# Redesigning a minibinder against a cyanobacterial PIN toxin

The starting design was a helical, 72-residue minibinder that laid its third and fourth helices against a PIN-family toxin from a Cyanophyceae toxin-antitoxin system. All structures and effects described here are computed predictions, and real binding may differ.

Target sequence: MRVVLDVNIWISALLWGGLPSQILHLSRQNKITIFVSESLLGELETTLKRTKFKNQLEKRNHTVEYLIAITQGFSNKCPNLSLNVPELRDVKDNHILATALSAQAEVLITGDQDLLVLDNFRGILIMKPTDFLNLYYTLTS

Starting binder: MTVLEEFIELIEKLVEEGYSHEEARKKVPQYVRENYKNPSEYGPDFGAVMLLFNIFDDSEDLLEFLRKLAKQ

Folding the sequences together gives this model.
């Protein structure tokens, strides 16, 4: 199963663990394949450098460079794809959808309501981490 | 990277002593909590490696992942 994680899902998994980190566990069991693009990695790096994460990174003894290396270690790379979705007011959402299309992802995992309301984008299912884990275990049971 | 290499060595040492990879994955966090009084002395990557122990089932897969990171 080919999967893309939104930047905020990566941050949750890397900084706090919890349900998002269970998705990384599935990739280590070879149950799913996680994809990233250079654009997604670039946004992850930029987001982690924001002031609101500075205190959390220091408290947890992390570097941005190391968190990016970990993300790459869990992931397969897909090419950047240029995508314009006029229906989306936030252009940053274009590149996550473009990454999912480039990866031929079956699922895009996000907490972003602007993406979640799309539900299905060109055959890509868009869902929360909890909904993905529930669906995965239902289908594999 | 000294923190990454220290964790690699610790896992390898436990396995050499006869611990299974499942046992080593559980013992390393315990050893670290008991012996690493000042985590900041080991650099900013310490917390990230500790988190990885919660994601992997055993130290064989984790060891391979850490070695790949160390080669970067």
């Amino acid at each position: 199963m080919r999967v893309v994680l939104d930047v905020n899902i990566w941050i949750s998994a890397l900084l706090w663990g919890g349900l998002p980190s269970q998705i990384l566990h599935l990739s280590r069991q070879n149950k799913i394949t996680i994809f990233v693009s250079e654009s997604l990695l670039g946004e992850l790096e930029t987001t982690l450098k924001r002031t609101k994460f500075k205190n959390q990174l220091e408290k947890r003894n992390h570097t941005v460079e190391y968190l990016i290396a970990i993300t790459q270690g869990f992931s397969n790379k897909c090419p950047n794809l240029s995508l314009n979705v006029p229906e989306l007011r936030d252009v940053k959402d274009n590149h996550i959808l473009a990454t999912a299309l480039s990866a031929q992802a079956e699922v895009l995992i996000t907490g972003d309501q602007d993406l979640l309301v799309l539900d299905n984008f060109r055959g890509i299912l868009i869902m929360k981490p909890t909904d993905f884990l529930n669906l995965y275990y239902t289908l594999t049971s | 990277m000294t923190v990454l290499e220290e964790f690699i060595e610790l896992i390898e040492k436990l396995v050499e002593e006869g611990y299974s990879h499942e046992e080593a994955r559980k013992k390393v966090p315990q050893y670290v909590r008991e012996n690493y009084k000042n985590p900041s002395e080991y650099g900013p990557d310490f917390g990230a490696v500790m988190l990885l122990f919660n994601i992997f089932d055993d130290s064989e897969d984790l060891l391979e992942f850490l070695r790949k990171l160390a080669k970067q």

At the centre, binder Leu51, Leu52, Ile55, Phe56, Phe65 and Leu69 covered a hydrophobic surface including target Leu14, Leu24, Ile70 and Phe74. On one side, the beginning of helix 3 met the target's Asn61–Thr63 loop and Tyr66. On the other, binder Asp57 hydrogen-bonded to target His25 and Gln29, and binder Asp61 formed a salt bridge with target Arg28.

## 1. Leu52Val/Ile55Val/Asp57Asn

This candidate was predicted to bind far worse than the starting design. Leu52 had rested on target Ile70 and Phe74, Ile55 on Ser21, Leu24, His25 and Phe74, and Asp57 had supplied hydrogen bonds at the rim. Shortening two hydrophobic side chains while removing a charge plausibly loosened this region, but the candidate could not be placed reliably, and no single substitution can be blamed.

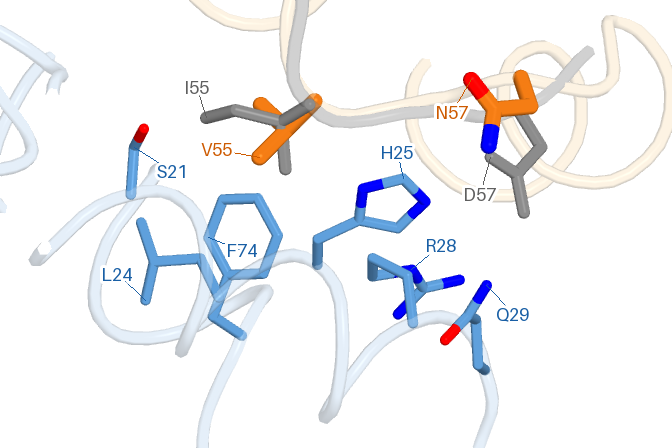
Ile55Val and Asp57Asn near target Leu24, His25, Gln29 and Phe74, with old side chains gray, new ones orange and target residues blue. These views use one predicted model apiece and draw its polar contacts as dashes; some don't hold up in repeat predictions, and the text doesn't count them.

## 2. Ala48His

Predicted affinity fell with Ala48His. The alanine had sat against target Tyr66, its backbone hydrogen-bonded to target His62. No dependable binding geometry emerged for the histidine, but so close an approach probably leaves little room for an imidazole ring.

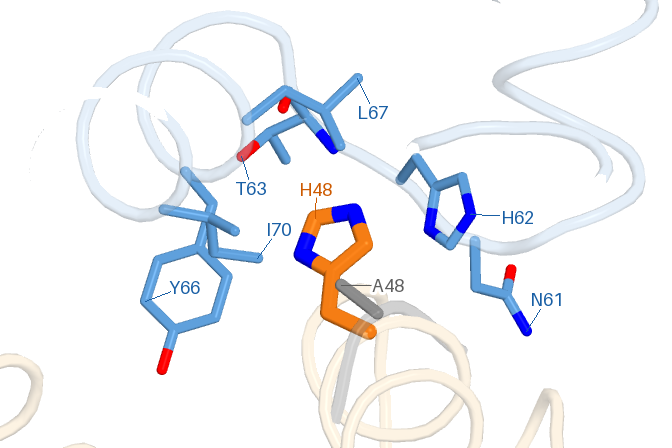
Ala48His among target His62, Tyr66, Leu67 and Ile70.

## 3. Phe56Leu

Phe56Leu ranked better and became the incumbent. In the loop after helix 3, phenylalanine had touched target Arg28 and Phe74, whereas leucine kept only Phe74.

Contacts also shifted farther away. Binder Pro44 and Asp45 gained packing and a hydrogen bond, respectively, with target Tyr66, and binder Leu51 reached target His62. Meanwhile Asp45 lost its hydrogen bonds to target Asn61 and Thr63, and binder Leu4 drew back from Tyr66. The smaller side chain may have let helix 3 settle more comfortably.

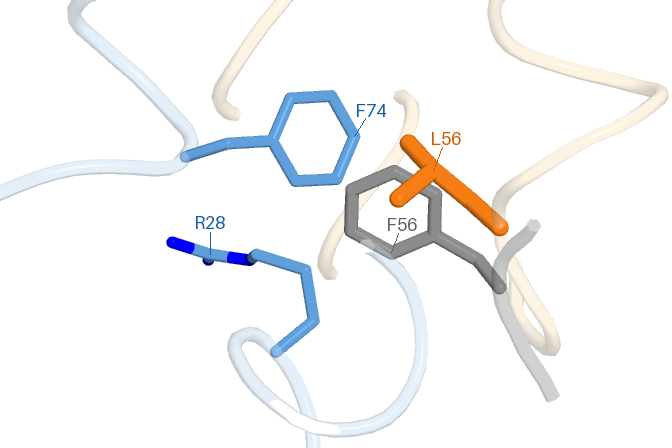
Phe56Leu beside target Arg28 and Phe74.

## 4. Glu64Asp

Glu64Asp, in helix 4, was expected to hurt binding. In the incumbent, Glu64 formed a salt bridge with target Arg28, but aspartate made no lasting contact. It has the same charge and one methylene less, so reach was the likely problem. Renewed packing of binder Leu4 against target Tyr66 did not compensate.

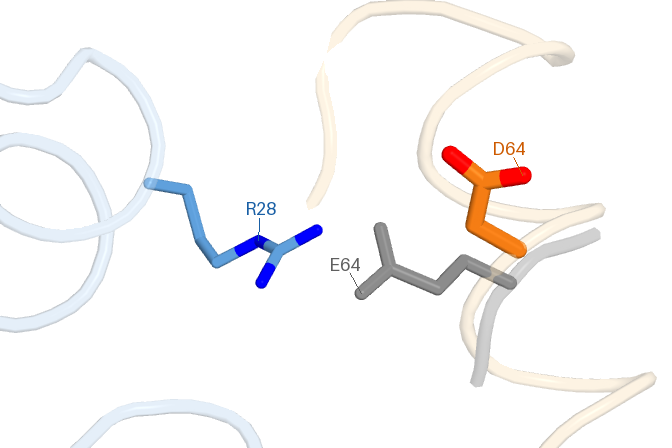
Glu64Asp and target Arg28.

## 5. Leu51Ser/Lys68Arg/Leu69Ala

Together these substitutions sharply lowered predicted affinity, leaving the binder's placement uncertain. Leu51 had contacted target His62 and Ile70, and Leu69, on helix 4, had contacted Tyr66 and Ile70, while Lys68 had no regular partner. Losing two leucines around Ile70 is the likeliest explanation, although this candidate could not separate the three effects.

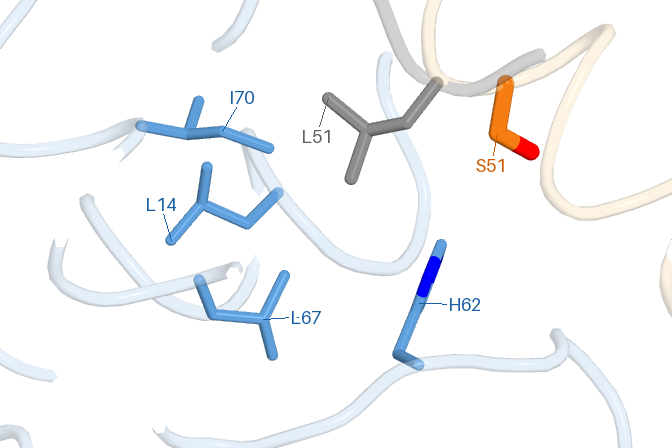
Leu51Ser, overlaid on the incumbent's pose, with target Leu14, His62, Leu67 and Ile70.

## 6. Leu4Ala/Leu52Val/Ile55Gln

This combination ranked far worse than the incumbent and gave no trustworthy complex. Leu4, in helix 1, had only grazed target Tyr66. Leu52 had covered target Ile70, and Ile55 had lain against Leu24 and Phe74 with a backbone hydrogen bond to His25. Burying a polar amide there could be costly, particularly beside a shortened neighbour.

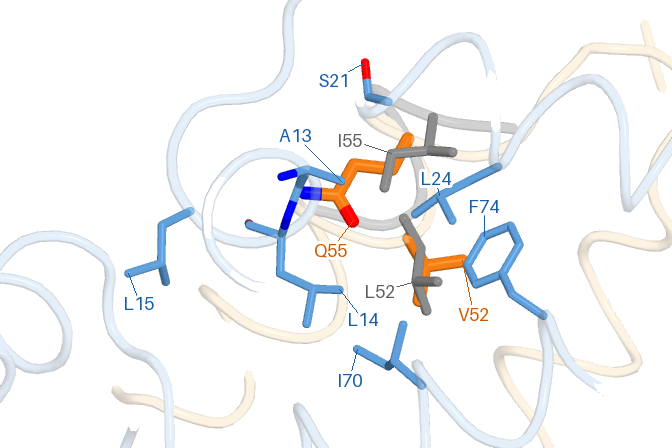
Ile55Gln and Leu52Val, superimposed on the incumbent's pose, near target Leu14, Leu24, Ile70 and Phe74.

## 7. Leu51Gly

Leu51Gly was predicted to destabilize the complex severely. Glycine removed the side chain that had met target His62 and Ile70, and no reliable arrangement remained. Position 51 therefore mattered on its own, perhaps through both lost packing and glycine's tendency to weaken a helix.

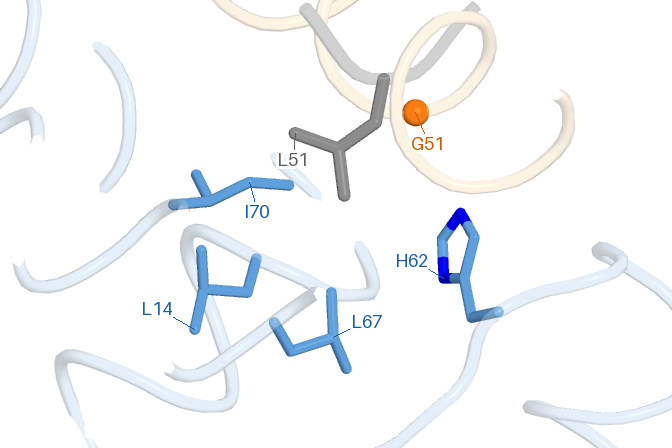
Leu51Gly facing target Leu14, His62, Leu67 and Ile70.

## 8. Pro44His

With Pro44His, predicted affinity fell steeply. Proline had nestled against target Thr63 and Tyr66 from the first turn of helix 3, where its rigid ring is well tolerated. Histidine may have spoiled either that compact fit or the start of the helix, but the modelled placement was too uncertain to tell.

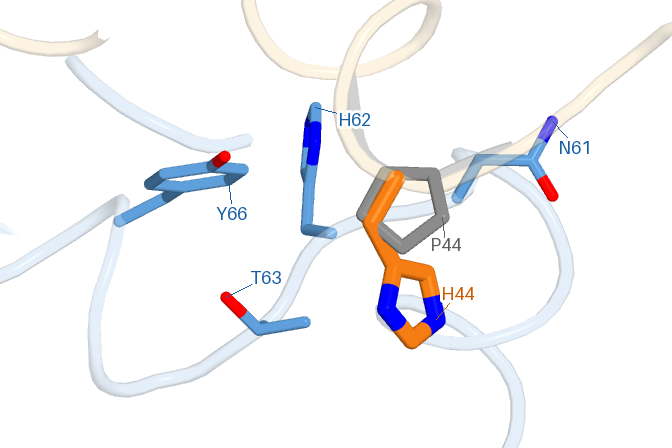
Pro44His beside target Asn61, His62, Thr63 and Tyr66.

## 9. Gly43Ser

The Gly43Ser candidate was predicted to bind worse. Both residues merely brushed target Asn61, while the distant contact between binder Leu69 and target Ile70 disappeared. A small shift of the whole binder is possible, but the local contacts do not explain the result.

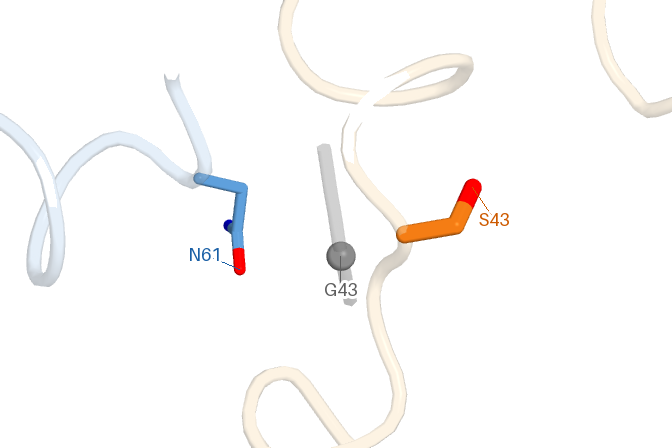
Gly43Ser next to target Asn61.

## 10. Gly47Ser

Predicted affinity rose markedly with Gly47Ser, which joined Phe56Leu in the incumbent. Glycine, in helix 3, had hardly engaged target Arg60, Asn61 and His62. Serine packed against Asn61 and hydrogen-bonded to the backbone of both Arg60 and Asn61. Its short hydroxyl-bearing side chain seems to have bridged a gap to the target's main chain.

Farther along the helix, Leu52 gained contact with target Phe74 and Ile55 with target His25, consistent with closer seating overall.

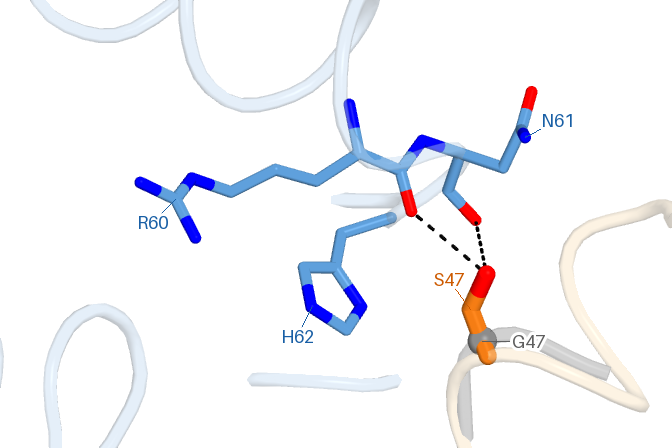
Gly47Ser with target Arg60, Asn61 and His62.

## 11. Gly43Ala/Asp45Ala/Leu52Val

This set was expected to help, and all three substitutions were carried forward. Ala43 now packed against target Asn61, Ala45 gave up the hydrogen bond to target Tyr66, and Val52 held target Ile70 but released Phe74. Elsewhere, binder Leu51 and Leu69 picked up target Leu14 and Ala69, respectively, and binder Asp57 lost its bond to Gln29.

The new packing and alanine's preference for helices may have outweighed the losses, though the credit cannot be divided. Leu52Val had also appeared in two candidates that ranked far worse; here, at least, it was tolerable.

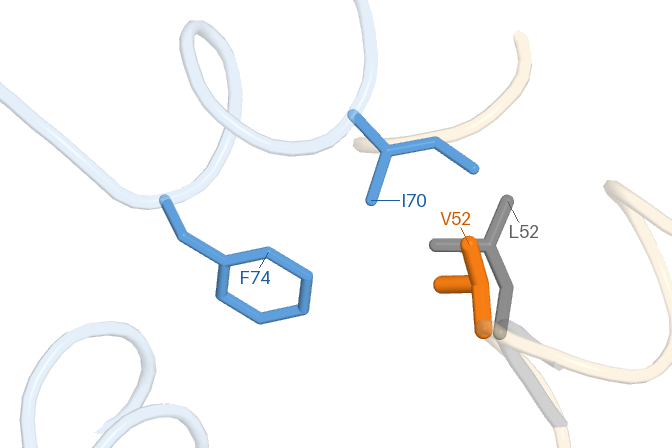
Leu52Val opposite target Ile70 and Phe74.

## 12. Glu16Lys

Glu16Lys left predicted affinity about the same and was not kept. Neither residue made sustained contact with the target from helix 1, which probably explains why even a charge reversal mattered so little.

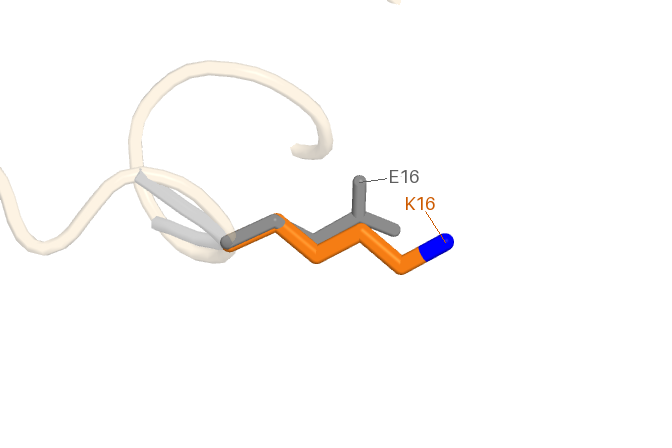
Glu16Lys, with no target residue near enough to draw.

## 13. Glu5Gln

Glu5Gln ranked about level with the incumbent, which stayed in place. This helix 1 position had no persistent target partner as either acid or amide, so its charge appeared dispensable.

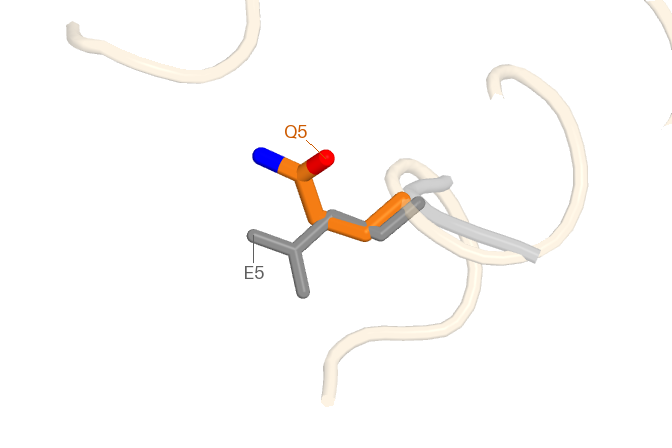
Glu5Gln, with no target residue in close range.

## 14. Ile55Tyr

The Ile55Tyr candidate was predicted to bind far worse. Tyrosine retained isoleucine's contacts with target Leu24, His25 and Phe74, added Ser21, and hydrogen-bonded to the backbone of Ala13. However, binder Asp57 lost its hydrogen bond to target His25, Asp61 its packing against target Arg28, and Glu64 its salt bridge to that arginine. The larger ring probably levered the polar rim apart, costing more than it gained locally.

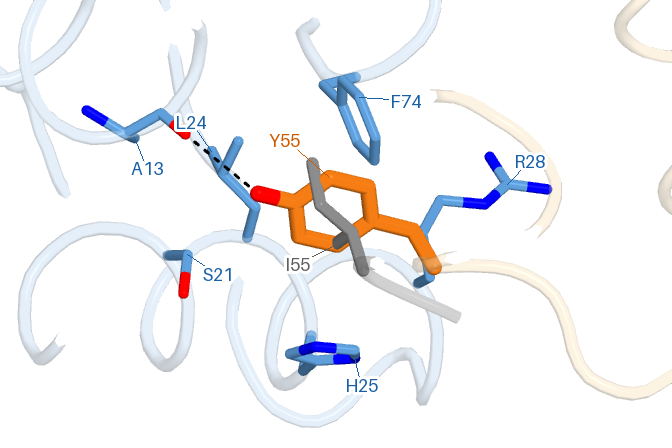
Ile55Tyr amid target Ala13, Ser21, Leu24, His25, Arg28 and Phe74.

## 15. Ser20Thr

Ser20Thr was expected neither to help nor to hurt appreciably, and serine stayed. Neither side chain engaged the target from this binder loop, so the extra methyl group presumably had nothing to add.

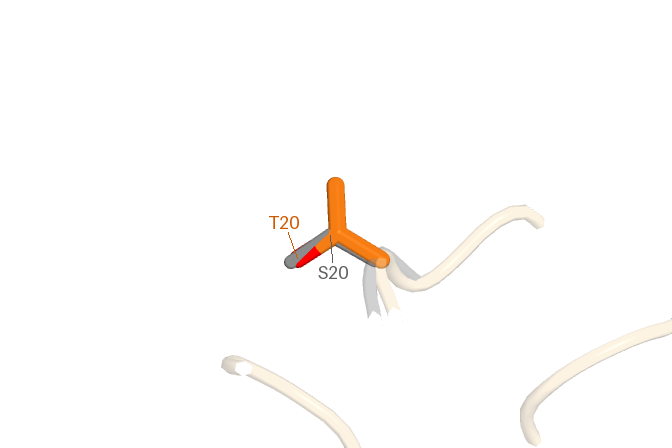
Ser20Thr, with no target residue close enough to show.

## 16. Tyr36Ala

Predicted binding was essentially unchanged by Tyr36Ala, and the incumbent was retained. This loop position lacked stable target contacts before and after, suggesting that the interface did not depend on its ring.

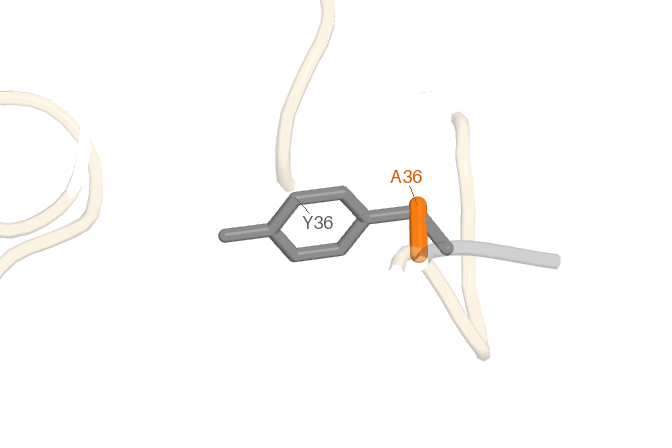
Tyr36Ala, with no target residue nearby to display.

## The final design and what the target favors

The best design was candidate 11, carrying Gly43Ala/Asp45Ala/Gly47Ser/Leu52Val/Phe56Leu. It ranked far better than the start, with a confidently predicted interface.

Final binder: MTVLEEFIELIEKLVEEGYSHEEARKKVPQYVRENYKNPSEYAPAFSAVMLVFNILDDSEDLLEFLRKLAKQ

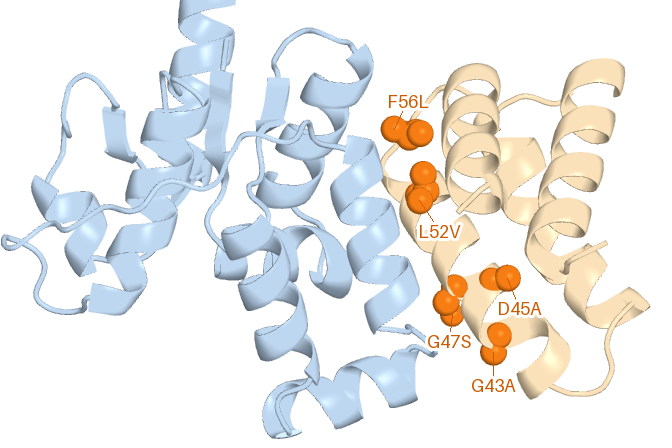
The final complex, with the target pale blue, the binder pale orange and side chains that differ from the start as orange spheres.

The predictions favor a closely fitted hydrophobic centre, with binder Leu51, Val52, Ile55, Leu56, Phe65 and Leu69 covering the surface around target Ile70 and Phe74. Position 51 appears to need a substantial nonpolar side chain, and position 56 prefers leucine to phenylalanine. Isoleucine is best kept at 55: every candidate that replaced it ranked far worse, although only tyrosine was tried alone.

Near the target's Asn61 loop and Tyr66, the predictions favor compact binder residues: proline at 44, alanine at 48 and especially serine at 47, bonded to the target backbone. Alanines at 43 and 45 were favored only as part of a group. At the opposite rim, the modelled interface pairs binder Asp57 with target His25, and binder Asp61 and a full-length Glu64 with target Arg28.

The predictions argue against histidine at 44 or 48, serine at 43, stripping the side chain from 51, and adding central bulk at the expense of the rim. The single substitutions tried away from the interface offered no predicted gain.